Interviewer: A valine flanked by a glycine and an asparagine marks this helical site on the target, an ATP synthase alpha subunit C-terminal domain-containing protein from leotiomyceta. The binder is a nanobody, numbered sequentially.

Target: MAVSDMVPLIFAGVNGLLDTIPVNKILSWEADLLAHLKSSHPEIQQTIEKEGQVSKETEAKLKETIVAFNKSFSA

Starting binder: QVQLQESGGGLVQPGGSLRLSCAASGSISSIFAMGWYRQAPGKQRELVAAISSSGIALYADSVKGRFTISRDNAKNTVYLQMNSLKPEDTAVYYCTAYVREYNKTYWGQGTQVTVSS

How do they meet?

Designer: All structures and binding effects here are inferred by computation, not observed. That valine, target V14, lies against binder Y37, A50, T96 and T105. CDR2 covers target M6, V7 and I10, while CDR3 reaches L18, I26 and E30.

Interviewer: Does L58Y/Y59F/Y102D enhance binding?

Designer: No, predicted binding is diminished. In the parent sequence, CDR2's L58 rests against target V7 and V54, while Y59 and CDR3's Y102 only graze the target. The variant has no reliable modelled placement, so the cause is unclear.

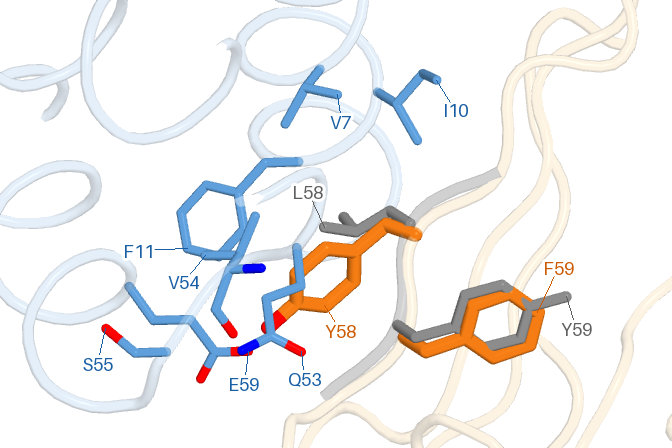
L58Y/Y59F overlaid on the parent pose near target V7 and V54, with old side chains gray, new ones orange and target residues blue. Only one of the repeated predictions is pictured each time, with dashes for its possible hydrogen bonds; some don't hold up in repeat predictions, and the text doesn't count them.

Interviewer: Would A33G/I56R/Y102S help or hurt?

Designer: Hurt, by prediction. Binder A33 in CDR1 touches target I10, and I56 in CDR2 touches M6. Removing a methyl and adding a charge could both weaken this hydrophobic contact, though the new arrangement is uncertain.

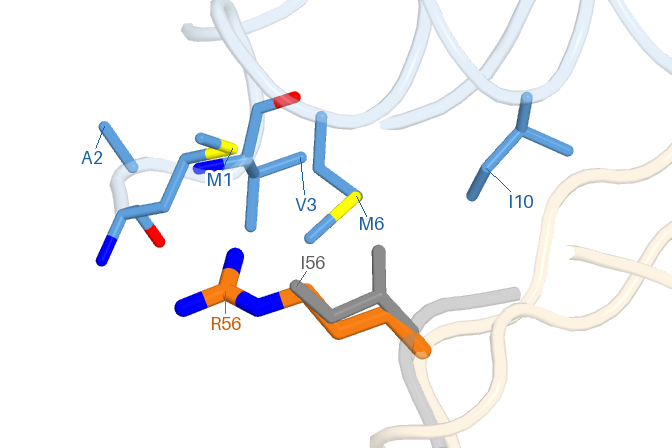
I56R overlaid on the parent pose near target V3, M6 and I10.

Interviewer: How does F32V/L58D/N103Y rank against the parent sequence?

Designer: Far below in predicted binding, with no dependable pose. Binder F32 covers target M6, L9 and I10, and N103 hydrogen-bonds to the backbone of L18 and I21. Both are replaced while a charge arrives beside target V7, so blame cannot be assigned.

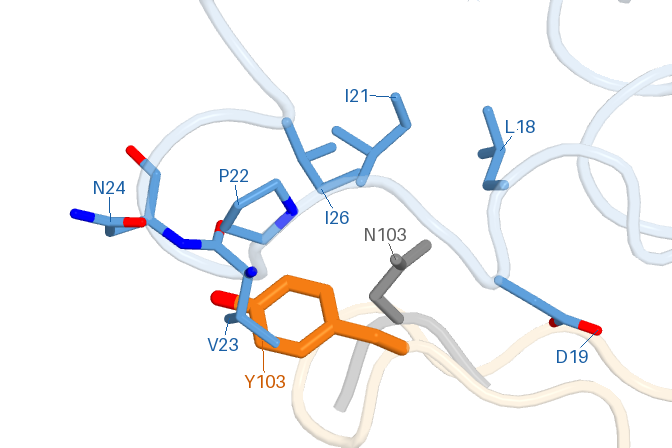
N103Y overlaid on the parent pose near target L18 and I21.

Interviewer: Suppose I order F32L/S52Q/Y102I. Does it bind better or worse?

Designer: Worse, the prediction says. Binder F32 and S52 both adjoin target M6 and I10. Leucine offers less surface and glutamine needs more room, but without a trustworthy pose these remain guesses.

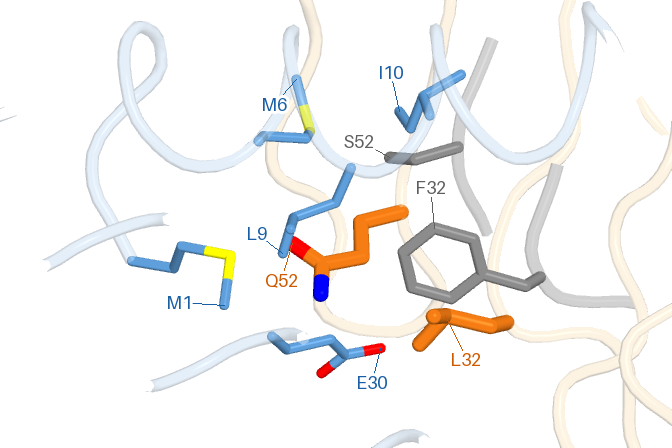
F32L/S52Q near target M6, L9 and I10.

Interviewer: Is binding enhanced by Y98L alone?

Designer: No, it is predicted to fall. The Y98 ring in CDR3 lies on target G13 and L18. Glycine leaves helix backbone accessible, which a flat ring may cover better than leucine, whose placement is unresolved.

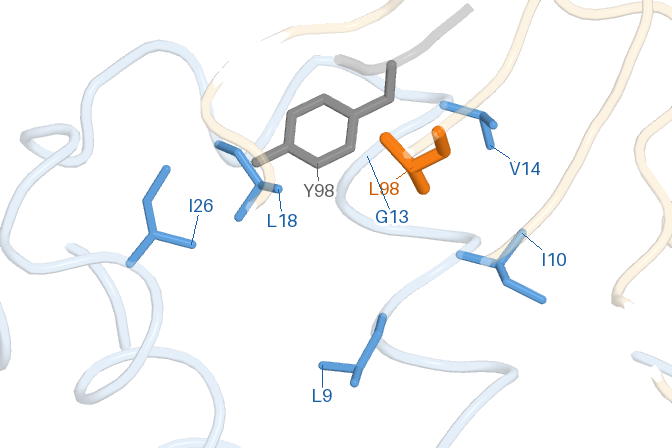
Y98L near target G13 and L18.

Interviewer: Would Y98R help or hurt?

Designer: It is expected to hurt, and its pose is uncertain. Arginine has reach but is charged and flexible. Together with leucine, this suggests that target G13 and L18 prefer the aromatic ring.

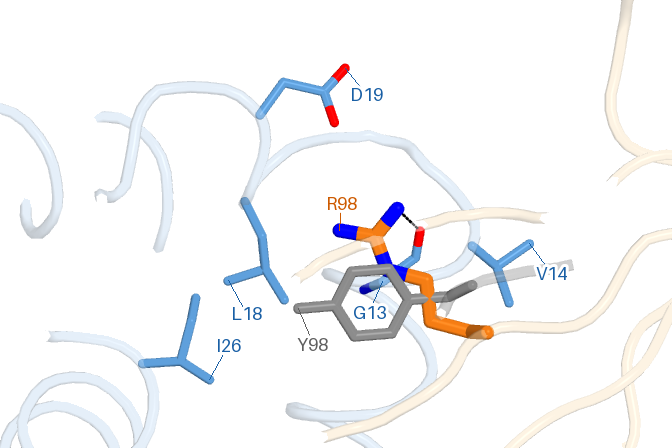
Y98R near target G13, L18 and D19.

Interviewer: Where does F32W/R100K/N103W rank?

Designer: Below the parent sequence in the predictions. Binder R100 touches target I26 and forms a salt bridge with E30. Lysine keeps the charge with a different geometry, and both tryptophans add bulk at existing contacts. No clear pose emerges to separate these effects.

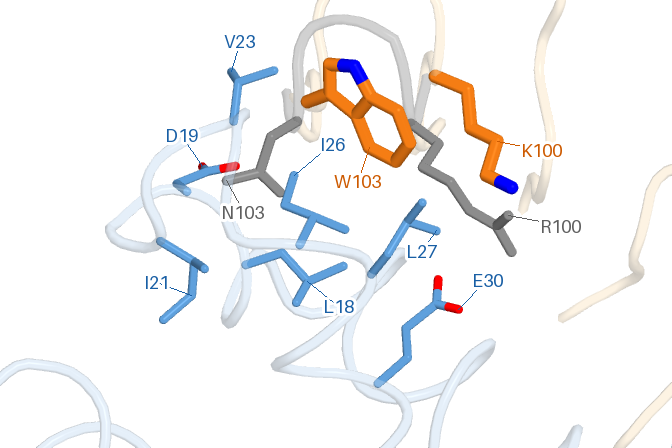
N103W/R100K near target L18, I21, I26 and E30.

Interviewer: If I order L58F/E101S/N103T, should I expect better or worse binding?

Designer: Far better, as computed, and it becomes the parent sequence. Binder F58 keeps target V7 and V54 and adds I10 and F11, plausibly filling a hydrophobic patch. T103 gives up L18, keeps the I21 backbone bond and I26, and gains V23, which S101, like E101, only brushes. Binder T105 gains a backbone bond to D19 and W107 meets N15, while the Y37 bond to N15 and the S52 contact with M6 disappear. The changes share the credit.

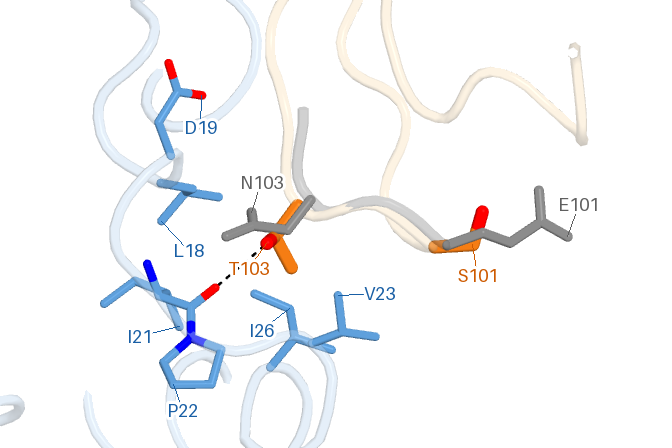
N103T/E101S near target I21, V23 and I26.

Interviewer: Does Y102L enhance binding?

Designer: Yes, predicted binding is enhanced, and the change is kept. Either side chain only skims target V23, so local contacts do not explain it. Framework Y37 regains its hydrogen bond to target N15, perhaps through a shift in how the nanobody sits.

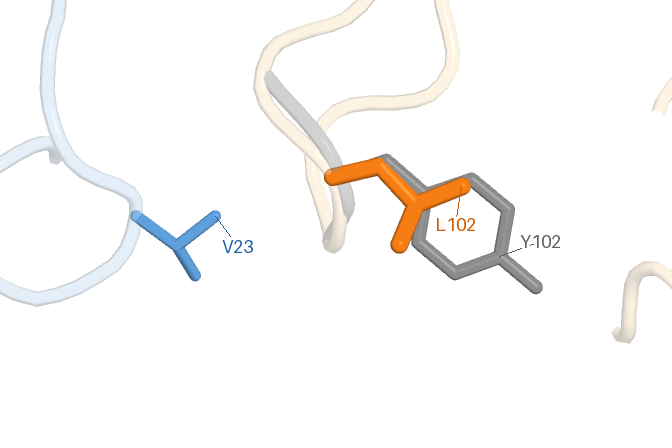
Y102L beside target V23.

Interviewer: Would S53D/I56F/V99I help or hurt?

Designer: Help, according to the model, and all three carry forward. Binder I56 touches target M6 and I10; F56 adds V3 and V7, spanning more of the helix's hydrophobic face. Positions 53 and 99 make no lasting contact before or after. Binder K104 gains a salt bridge with D19 and D61 meets V54, while F32 leaves M6. The ring is a plausible contributor, but is not isolated.

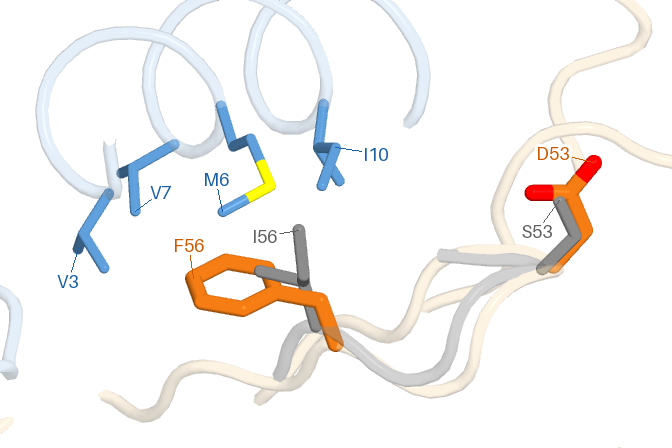
I56F/S53D near target V3, M6, V7 and I10.

Interviewer: How does T105K rank against this parent sequence?

Designer: Far below it in predicted binding. CDR3's T105 nestles against target V14 and G16 and hydrogen-bonds to the G13 backbone, while its own backbone bonds to D19. Lysine lacks the hydroxyl and is probably too long; it yields no convincing pose.

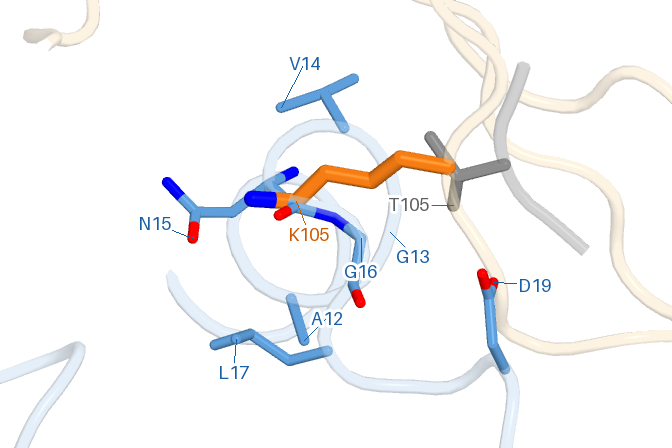
T105K overlaid on the parent pose near target G13, V14, G16 and D19.

Interviewer: Say I order F56R/S101P/L102D. Better or worse?

Designer: Much worse, by prediction, with the pose unresolved. Arginine replaces the ring on target V3, M6, V7 and I10, a poor setting for charge. Proline and aspartate could also disturb CDR3 near V23.

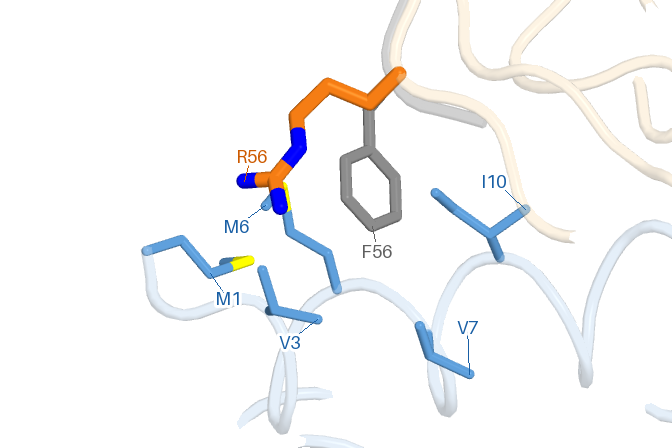
F56R overlaid on the parent pose near target V3, M6, V7 and I10.

Interviewer: Is binding enhanced by F58I/T96V/L102S?

Designer: No, computed binding is greatly diminished. Binder I58 holds only target V7, losing I10, F11 and V54. V96 still touches V14 but lacks the hydroxyl that bonds to its backbone, and S102 stays marginal. F32 gains I10, but several framework contacts go. Lost coverage and the lost bond may both matter.

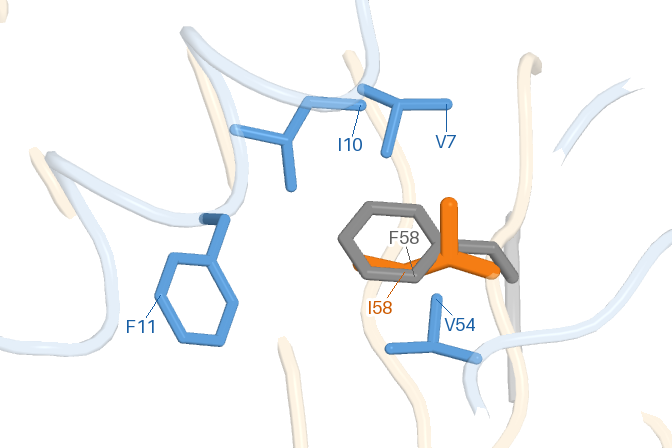
F58I near target V7, I10, F11 and V54.

Interviewer: Would Y98L help or hurt in the current parent sequence?

Designer: Hurt, and badly, in the prediction. Tyrosine still covers target G13 and L18, and leucine again gives no reliable pose. The gains elsewhere apparently cannot replace that ring.

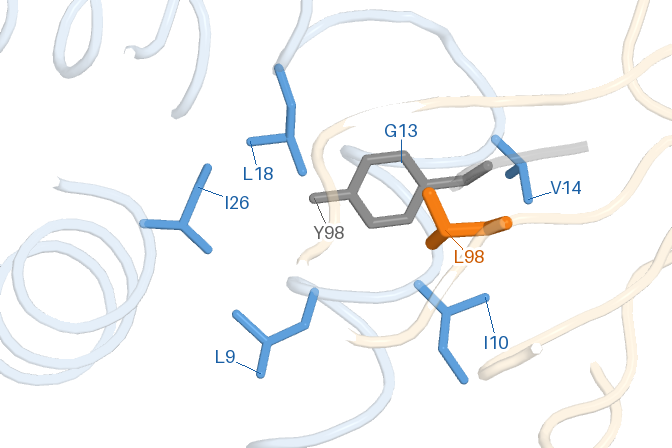
Y98L near target G13, V14 and L18.

Interviewer: Where does G35V rank?

Designer: Far below the parent sequence, as modelled. Binder G35, in CDR1, has only a glancing contact with target V14. The variant's placement is uncertain, but valine may occupy the space V14 needs or disturb the nanobody's fold.

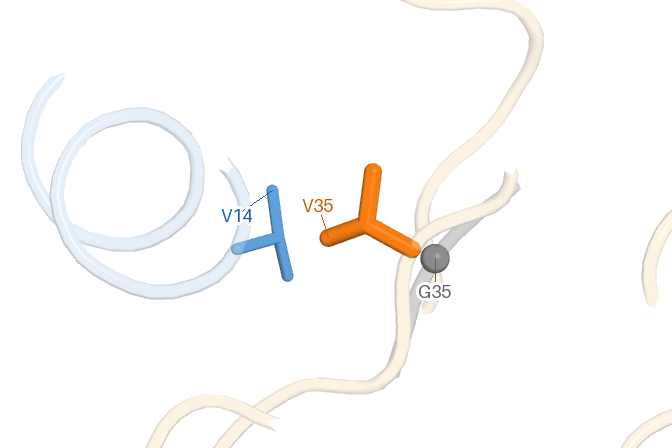
G35V overlaid on the parent pose beside target V14.

Interviewer: If I order F56V/T103S/T105S, is binding better or worse?

Designer: Predicted binding drops sharply. Binder V56 loses target M6 and V7. S103 adds a bond to the L18 backbone but loses I26. S105 bonds to D19 but abandons G13, V14 and G16. CDR1 gains contacts with L9 and I10, while L47 and D61 lose V54. Every side chain shrinks, and the new hydrogen bonds seem not to repay the lost fit.

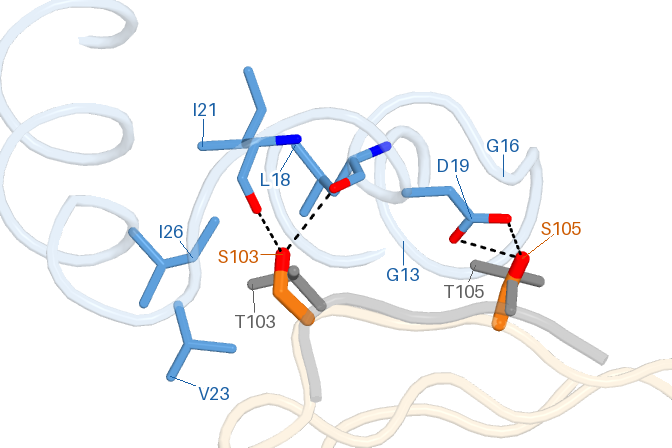
T103S/T105S near target G13, G16, D19, I21 and I26.

Interviewer: Does T105E enhance binding?

Designer: No, it is predicted to be much weaker, with no settled pose. Glutamate cannot donate threonine's hydrogen bond to target G13, and it brings negative charge near D19. Since lysine also fares poorly, size and hydrogen bonding probably matter more than the sign of the charge.

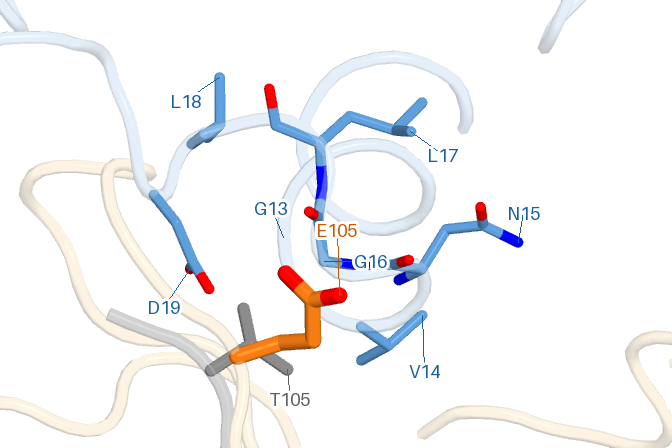
T105E overlaid on the parent pose near target G13, V14 and D19.

Interviewer: Would S52A/F56Y/S101Y help or hurt?

Designer: Hurt, in the model. Binder A52 still touches target I10, Y56 keeps V3, M6, V7 and I10, and Y101 remains at the fringe of V23. The contacts do not explain the decline.

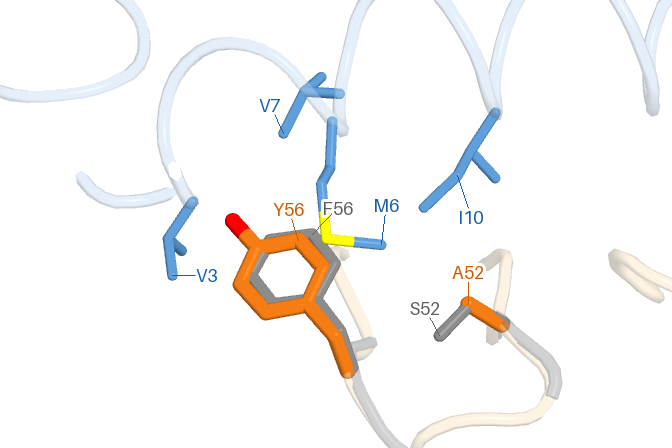
F56Y/S52A near target V3, M6, V7 and I10.

Interviewer: Which design is best overall?

Designer: The one carrying S53D/I56F/L58F/V99I/E101S/Y102L/N103T. It is predicted to bind far better than the start, with a confidently modelled interface.

Its sequence: QVQLQESGGGLVQPGGSLRLSCAASGSISSIFAMGWYRQAPGKQRELVAAISDSGFAFYADSVKGRFTISRDNAKNTVYLQMNSLKPEDTAVYYCTAYIRSLTKTYWGQGTQVTVSS

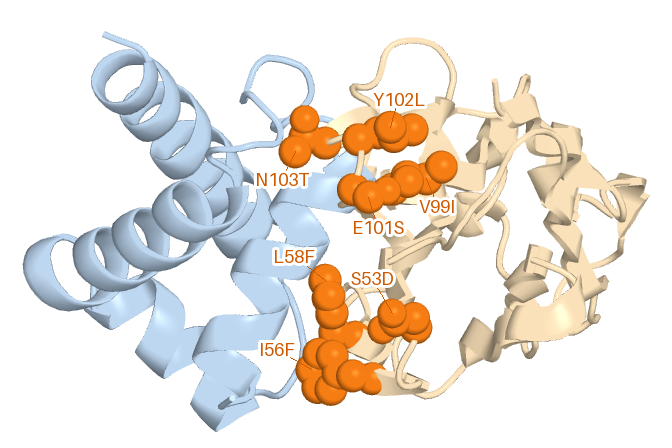
The final complex, with the target pale blue, the binder pale orange and side chains differing from the start as orange spheres.

Interviewer: What does this target want from a binder?

Designer: The predictions favor phenylalanines at binder positions 56 and 58, covering the hydrophobic stretch from target V3 to F11 and reaching V54, though neither is changed alone. Single changes support tyrosine at 98 over G13 and L18, threonine at 105 against G13 and V14, glycine at 35, and leucine over tyrosine at 102.

The favored design also uses T96 and T103 to bond to the target backbone, and pairs R100 with target E30 and K104 with D19. Its framework contributes too, with Y37 on target N15, and L47, D61 and K64 along the G52 to E59 stretch.

The predictions argue against bulk at binder 35, long charged side chains at 105 and losing the ring at 98. With less certainty, they also disfavor charged or smaller side chains at 56 and 58.